# Nanobody variants against the Right origin-binding protein of Serratia

The target is the Right origin-binding protein from Serratia.

Target sequence: MFITKVIEELLAWVEESGFNEKLTVEMLSEKSGYSRGHIQKAFKDETGMTFGSYVRGRKLIRAAFMLKATNLSISDIIKALNFQSYQSFERAFRKQFRTSPMQYRKSKSWDVSSAIPLLFLDGIPEHRYVHLPKFFRRFRGWR

Starting nanobody, numbered sequentially along the chain: QVQLQESGGGLVQPGGSLRLSCAASGTIFSLDAMGWYRQAPGKERELVASIFSEDKTLYAESVEGRFTISRDNVKNTLYLQMNSLKPEDTAMYYCRDYVYFSWGQGTQVTVSS

In silico complex, binder last:
């Protein structure tokens, strides 16, 4: 009950992050007031994922968004999201999206409404989807 | 990192217009994906408008047709043109970068007779 609310607050904190700095279990411990061991177990119990796996999935969703929504180079995306190397990024990206980052950027059909789910998808297993923010669902227009 | 600084807020009568500016600087940033948010007293911060690559835009239903988001890549500045202002548009307005999810410090817009 109380620990579930703590985990929900930590997920919100991760969602607001730009990932330009490494998110650590120590930060989790500091924000929650729980020991490293306790909060890691609680996080996995509540989300079904380790914190590290969750953060990586979110970084890859952000990368997919940047590939479609910006003209940033892949090198700059890697730096902005604090990936260690092009090779580790590409391997993880291919595993999650079943295509290379470059192929993903070049893919046909770009629509702002299709980009919104990519921005707010997380690495939580499908049965625990995080819903889109309400006002994104109310948007009607392009300019 | 990116630094964002809003300006252009002020006091305006209903039906009036204002143009907000958000100057961006830093080592890695992009005006390709940014947005404007607002927060009225006692309310949660809400999205007002977003802009993406190829000038694709989204607007909150409450501001559609009245507000226009744009950018100037030479000046590294994001804009929000606000026309036909209403008292309910009164809020602190923030720009936000969608690469680092950074916020500016905000600029106050007050619409009252």
């Amino acid at each position: 009950m109380f620990i579930t609310k703590v985990i929900e607050e930590l997920l919100a904190w991760v969602e607001e992050s730009g990932f330009n700095e490494k998110l650590t279990v120590e930060m989790l411990s500091e924000k929650s007031g729980y020991s490293r061991g306790h909060i890691q177990k609680a996080f996995k119990d509540e989300t079904g994922m380790t914190f590290g796996s969750y953060v990586r999935g979110r970084k890859l969703i952000r990368a997919a968004f940047m590939l479609k929504a910006t003209n940033l180079s892949i090198s700059d995306i890697i730096k902005a999201l604090n990936f260690q190397s092009y090779q580790s990024f590409e391997r993880a990206f291919r595993k999650q999206f079943r295509t290379s980052p470059m192929q993903y950027r070049k893919s046909k059909s770009w629509d702002v409404s299709s980009a919104i789910p990519l921005l707010f998808l997380d690495g939580i297993p499908e049965h625990r989807y995080v819903h889109l923010p309400k006002f994104f669902r109310r948007f009607r227009g392009w300019r | 990192q990116v630094q964002l600084q809003e300006s252009g807020g002020g006091l305006v009568q209903p039906g009036g217009s204002l143009r907000l500016s958000c100057a961006a600087s830093g080592t890695i940033f992009s005006l390709d994906a940014m947005g404007w948010y607002r927060q009225a007293p006692g309310k949660e911060r809400e999205l007002v408008a977003s802009i993406f690559s190829e000038d694709k835009t989204l607007y909150a239903e409450s501001v559609e047709g009245r507000f226009t988001i744009s950018r100037d890549n030479v000046k590294n500045t994001l804009y929000l043109q606000m026309n036909s202002l209403k008292p309910e548009d009164t809020a602190m307005y923030y720009c936000r970068d969608y690469v680092y999810f950074s916020w500016g410090q905000g600029t106050q817009v007050t619409v009252s007779s």

Every structure described here is computed, and every outcome is a prediction rather than a measurement.

## 1. Position 99

The first variant changes the binder's V to S at position 99, in CDR3, and predicted binding is reduced. V99 rests against the target's M66 and L72, whereas serine only grazes these residues and A80. The pose shifts, and the binder's I28 and Y100 also lose contacts. A small polar side chain seems a poor cover for this nonpolar patch. The starting sequence remains the working design.

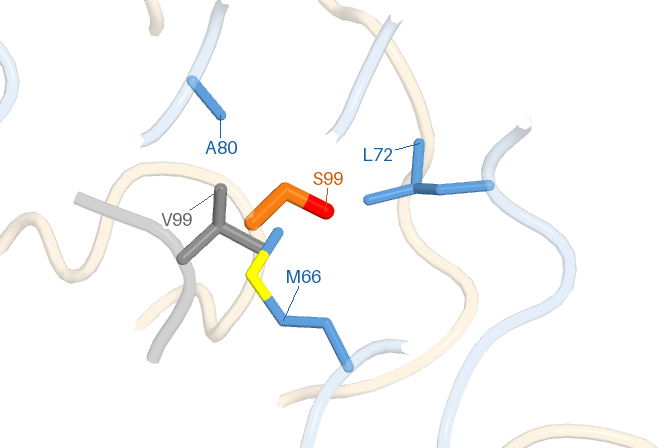
V to S at position 99 beside target M66, L72 and A80, with the old side chain in gray, the new one in orange and target residues in blue. These views use one predicted model apiece and draw its polar contacts as dashes; some don't hold up in repeat predictions, and the text doesn't count them.

## 2. Positions 52 and 57

Two CDR2 edits, F to W at position 52 and T to L at position 57, give a variant that underperforms in silico. F52 lies against the target's F65 and V112; the larger tryptophan keeps F65 but exchanges V112 for I116. Neither residue at position 57 touches the target consistently. Nearby, the binder's D32 loses its contacts with target T70 and N71. The cost cannot be assigned to either edit alone, and both are dropped.

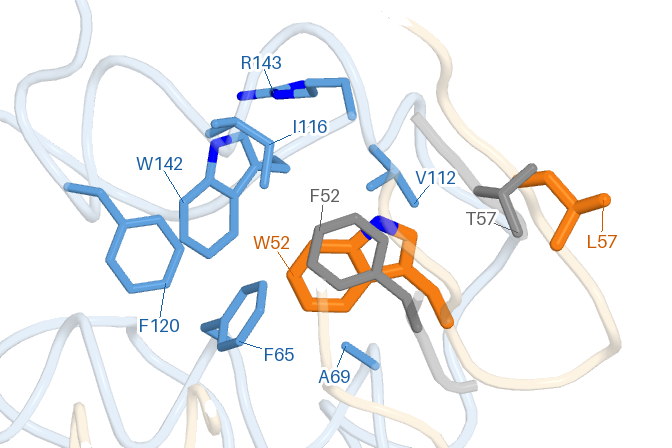
F to W at position 52 and T to L at position 57, with target residues including F65, V112 and I116.

## 3. Positions 53 and 100

With S to T at position 53 in CDR2 and Y to Q at position 100 in CDR3, predicted binding is essentially unchanged. S53 forms hydrogen bonds to the target backbone at K68 and A69 and touches T70, while threonine only leans on A69. Y100 contacts target N20 and A80, while glutamine merely brushes G18 and N20. These contacts appear dispensable, although new ones from the binder's I28 and S30 may compensate. Neither edit is kept.

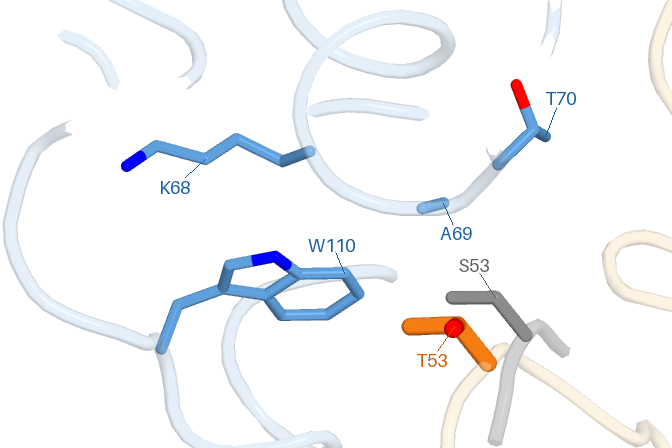
S to T at position 53, with target K68, A69, T70 and W110.

## 4. Positions 32 and 54

This variant combines D to P at position 32 in CDR1 with E to N at position 54 in CDR2. By the model, it is far less likely to bind. D32 had touched target T70 and hydrogen-bonded to the backbone of N71, while E54 had no lasting contact. The variant cannot be placed reliably on the target, so there are no new contacts to compare. Proline restricts the backbone and might distort CDR1, but the two edits are not separated. Both are discarded.

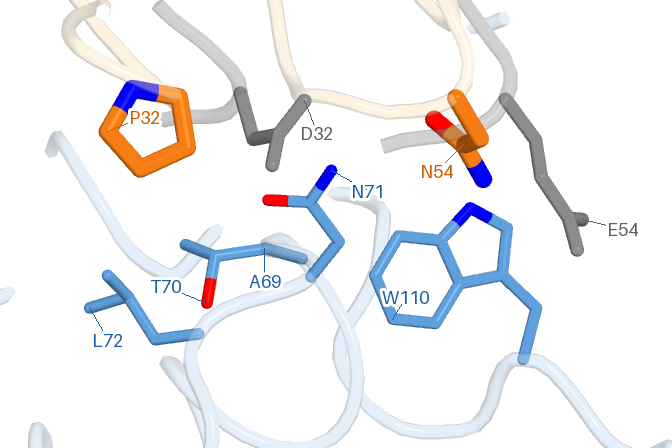
D to P at position 32 and E to N at position 54, with target residues including T70, N71 and L72.

## 5. Position 33

When CDR1 takes A to F at position 33, the modelled interaction gets much weaker. Alanine touches only the target's F65, and phenylalanine adds K68, A69 and W110. However, the binder's D32 loses T70 and N71, and its V99 loses L72. The ring probably occupies space that the neighbouring residues need in order to settle against the target. Alanine stays.

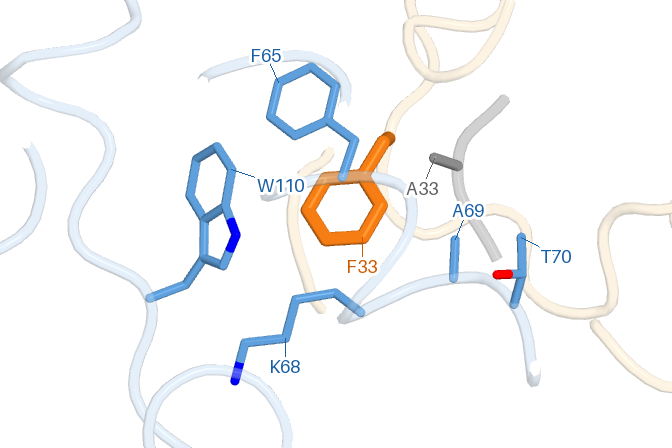
A to F at position 33, with target F65, K68, A69, T70 and W110.

## 6. Position 99

A variant with V to W at position 99 scores far below the working design in predicted binding. Tryptophan retains valine's partners on the target, M66 and L72, and reaches I77 and A80 as well. Meanwhile the binder's A33 comes away from target F65, and I28 from D76 and K79. Together with the serine result, this suggests a site that suits a compact nonpolar group and cannot take a large one without displacing CDR1. Valine is retained.

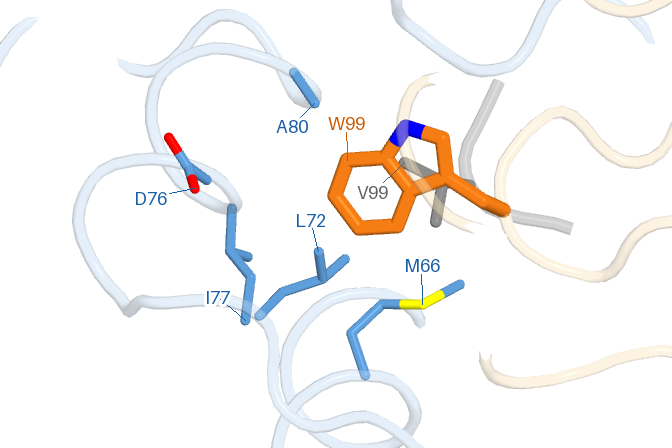
V to W at position 99, with target M66, L72, D76, I77 and A80.

## 7. Positions 29 and 53

Pairing F to Y at position 29 in CDR1 with S to K at position 53 improves predicted binding. Either ring at position 29 only skims target L72. Lysine gives up serine's side-chain hydrogen bonds, keeps the backbone-to-backbone bond with target A69, and lies along K68, A69 and T70, where a helix runs into a loop. Its long chain may provide useful surface, despite a positive charge near the target's R105. The gain belongs to the pair, and both edits enter the working design.

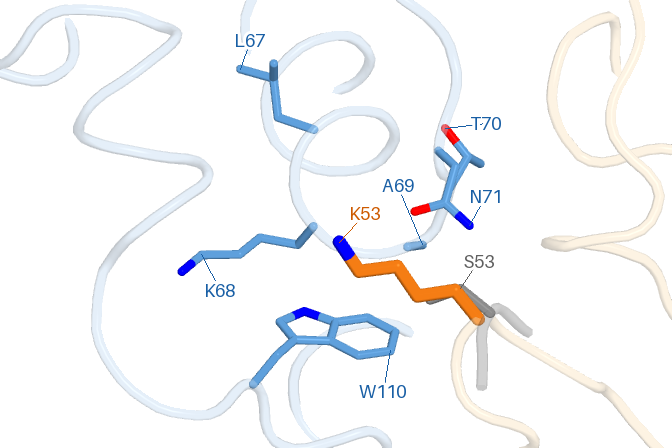
S to K at position 53, with target residues including K68, A69, T70 and N71.

## 8. Position 98

The edit Y to I at position 98, in CDR3, makes the modelled interaction weaker. Y98 sits against two aromatic target residues, F65 and F120. Isoleucine keeps F65 but touches L119 in place of F120, and the pose moves, parting the binder's F101 from L119. Nonpolar character alone seems insufficient here; a broad, flat ring may fit this surface better than a branched chain. Tyrosine stays.

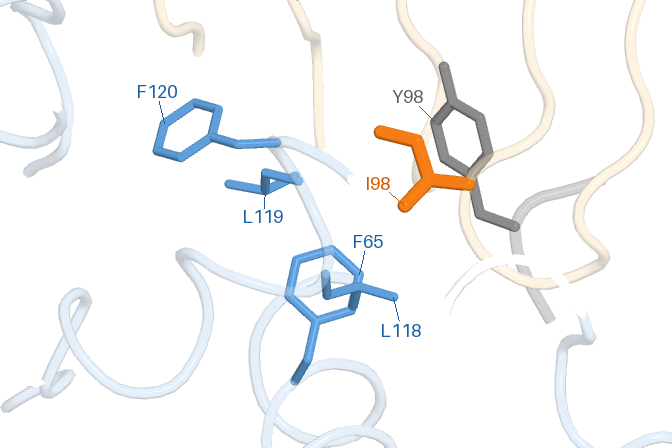
Y to I at position 98, with target F65, L118, L119 and F120.

## 9. Position 32

After D to T at position 32, the variant performs about as well as the working design in silico. Aspartate touches target T70 and forms hydrogen bonds with N71, including its backbone. Threonine keeps only the T70 contact, while the binder's K53 now reaches N71. The aspartate's hydrogen bonds therefore seem to offer little net benefit. The edit is not carried forward.

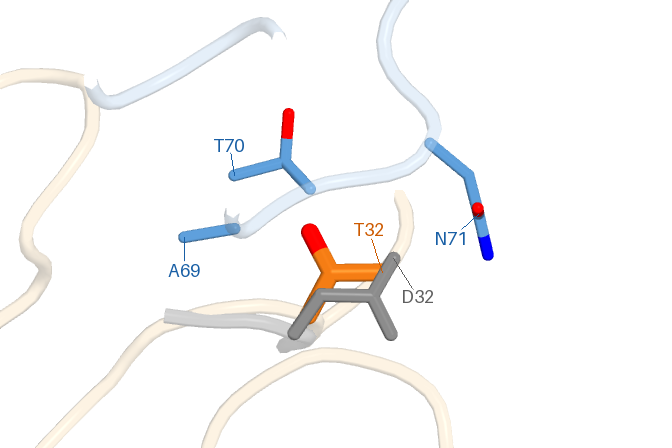
D to T at position 32, with target A69, T70 and N71.

## 10. Positions 29 and 98

The next variant carries Y to D at position 29 and Y to R at position 98, and its predicted binding falls sharply. In place of a glancing contact with target L72, position 29 now brings a negative charge close to the target's D76. Arginine at 98 forms a salt bridge with target D122 but abandons F65 and F120. The pose shifts, and the binder's V99 loses M66. Charge repulsion and lost aromatic packing could both contribute. Neither edit is adopted.

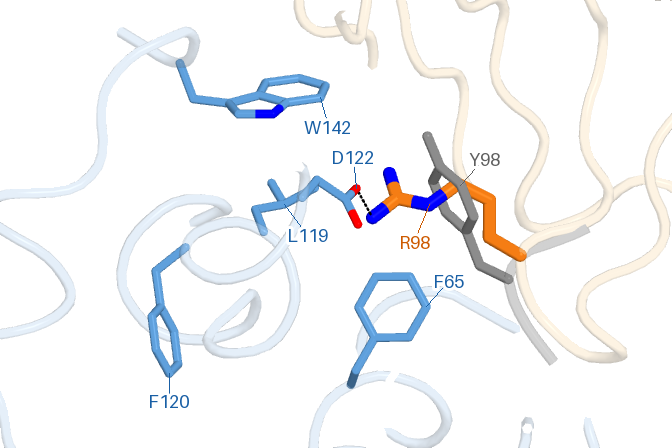
Y to R at position 98, with target residues including F65, F120 and D122.

## 11. Position 100

On its own, Y to Q at position 100 leaves the modelled interaction about as strong as before. The tyrosine's packing on target N20 and A80 gives way to faint contact with G18 and N20. As in variant 3, removing the ring has no evident cost, which suggests that it carries little of the interface. The working design keeps Y100.

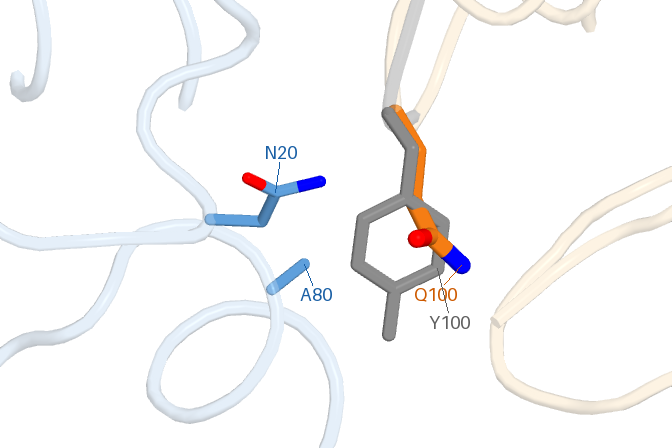
Y to Q at position 100, with target N20 and A80.

## 12. Position 96

With R to L at position 96, in CDR3, the variant outperforms the working design in silico. Arginine forms a salt bridge with the target's E16, whereas leucine just brushes F120. The pose shifts, bringing the binder's Y29 onto target L72, D76 and A80 while I28, S30 and Y100 each lose a contact.

Leucine's own contact is too slight to explain the gain. A salt bridge must repay the cost of stripping water from two charges, and removing this one may let the binder settle more favorably. L96 joins the working design.

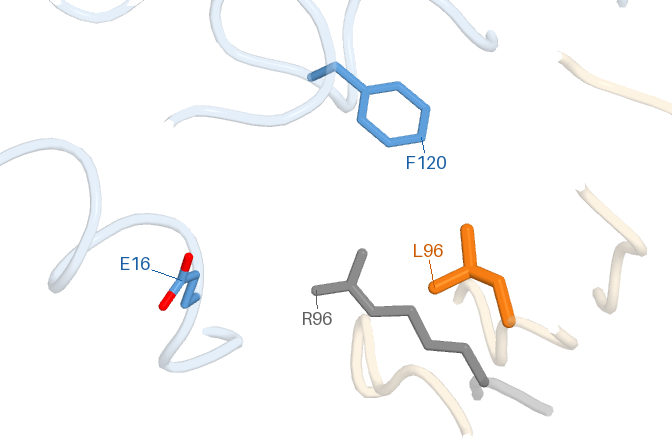
R to L at position 96, with target E16 and F120.

## 13. Position 98

Made alone in the updated working design, Y to R at position 98 greatly reduces predicted binding. Tyrosine here contacts target F65 and L119. Arginine touches both, plus I116 and F120, but forms no salt bridge. It probably pays heavily for placing a charge among nonpolar side chains. This edit is enough for a large loss without the aspartate of variant 10, and Y98 remains.

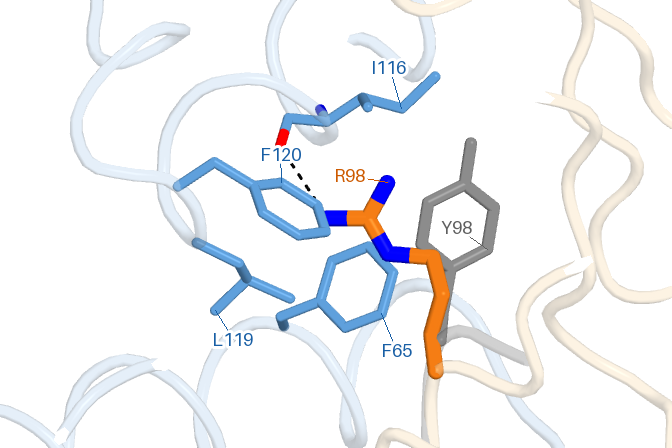
Y to R at position 98, with target F65, I116, L119 and F120.

## 14. Position 101

Changing F to W at position 101, in CDR3, makes no appreciable difference to predicted binding. Phenylalanine lies against the target's R62, L119 and F120. Tryptophan preserves all three, extends to G18 and E16, and hydrogen-bonds to E16. The site appears to accommodate either ring without rewarding the extra contacts. F101 is kept.

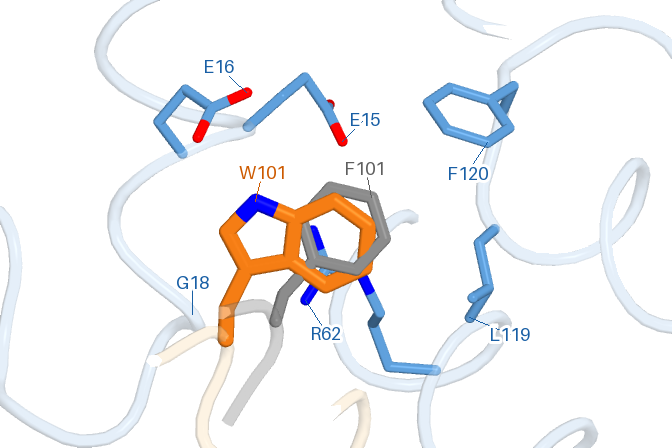
F to W at position 101, with target residues including E16, G18, R62, L119 and F120.

## 15. Position 33

A variant with A to V at position 33 is less likely to bind, by the model. Valine adds target A69 and T70 to alanine's contact with F65, but the binder's V99 loses M66 and its K53 loses N71. As with phenylalanine, added bulk comes at the expense of neighbouring contacts, implying a tight space with a smaller penalty for the smaller addition. Alanine stays.

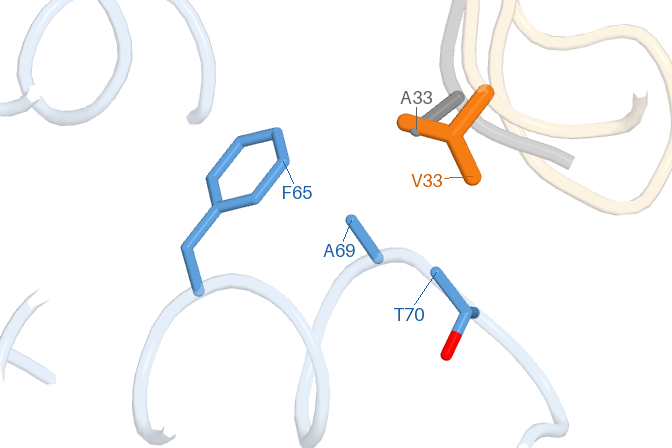
A to V at position 33, with target F65, A69 and T70.

## 16. Position 53

The edit K to L at position 53 scores below the working design in predicted binding. Leucine keeps the backbone hydrogen bond with target A69 and the contacts with T70 and N71, but no longer packs against A69. Removing the positive charge near target R105 brings no net reward. Lysine's flexibility and polar tip may suit this backbone-rich edge better. That is consistent with lysine helping in variant 7, though it does not settle Y29's share. K53 remains.

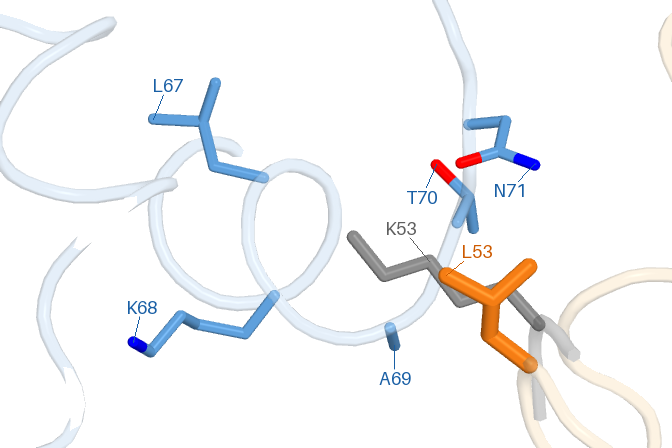
K to L at position 53, with target residues including K68, A69, T70 and N71.

## 17. Position 32

With D to A at position 32, the modelled interaction gets stronger. Alanine keeps the contact with target T70 and gives up the hydrogen bond to the N71 backbone. The binder's K53 gains a hydrogen bond to the backbone of target K68, and L96 settles onto F120, although Y29 loses its packing and the framework's E44 approaches the like-charged target D122.

Threonine also removed the charge, with no gain in an earlier working design, so alanine's small size may matter too. The edit is kept.

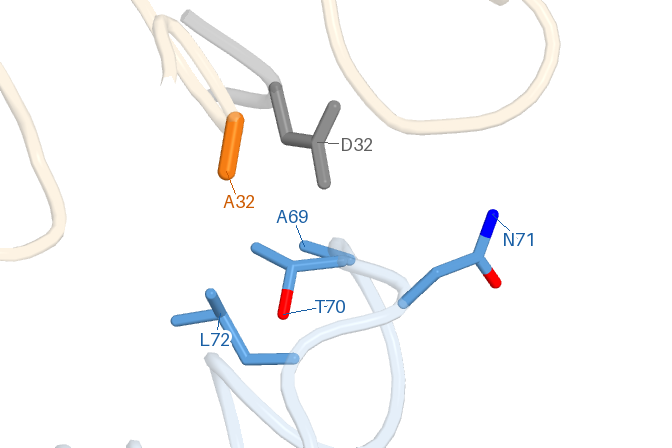
D to A at position 32, with target A69, T70, N71 and L72.

## The resulting design

The best design overall carries F to Y at position 29, D to A at position 32, S to K at position 53 and R to L at position 96. Its predicted binding is far stronger than that of the starting nanobody, and its interface is modelled with confidence.

Final sequence: QVQLQESGGGLVQPGGSLRLSCAASGTIYSLAAMGWYRQAPGKERELVASIFKEDKTLYAESVEGRFTISRDNVKNTLYLQMNSLKPEDTAMYYCLDYVYFSWGQGTQVTVSS

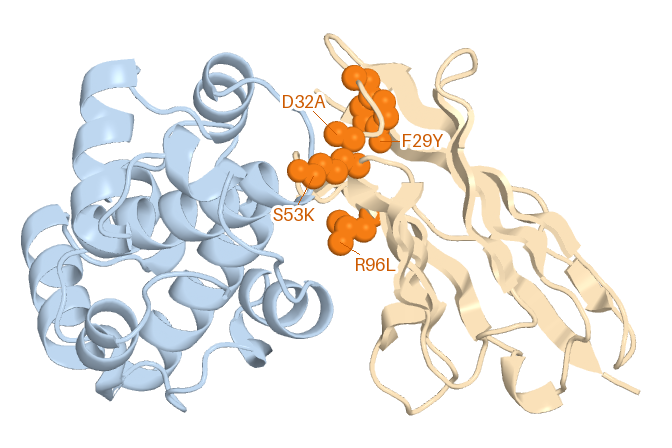
The whole final complex, with the target in pale blue, the binder in pale orange and the side chains that differ from the start as orange spheres.

## What this target wants from a binder

The predictions favor nonpolar coverage of the target's F65, I116, L119 and F120. Binder F52 and Y98 share F65 and I116, while L96, F101 and the framework's Y37 and W103 gather around F120. Position 98 does best with its aromatic ring, position 101 accepts either F or W, and position 96 prefers leucine to a salt-bridging arginine.

Along the target's stretch from F65 to L72, fit appears decisive. The model favors compact, nonpolar valine at binder position 99, alanine at 32 and 33, and lysine at 53, which hydrogen-bonds to the target backbone. Position 100 tolerates glutamine.

The predictions argue against arginine or isoleucine at 98, added bulk at 33, serine or tryptophan at 99, and leucine at 53. Tryptophan at 52, proline at 32 and aspartate at 29 are suspect, but each appears only alongside another edit. Additional contacts alone are a poor guide, especially when they bury a charge or displace a neighbour.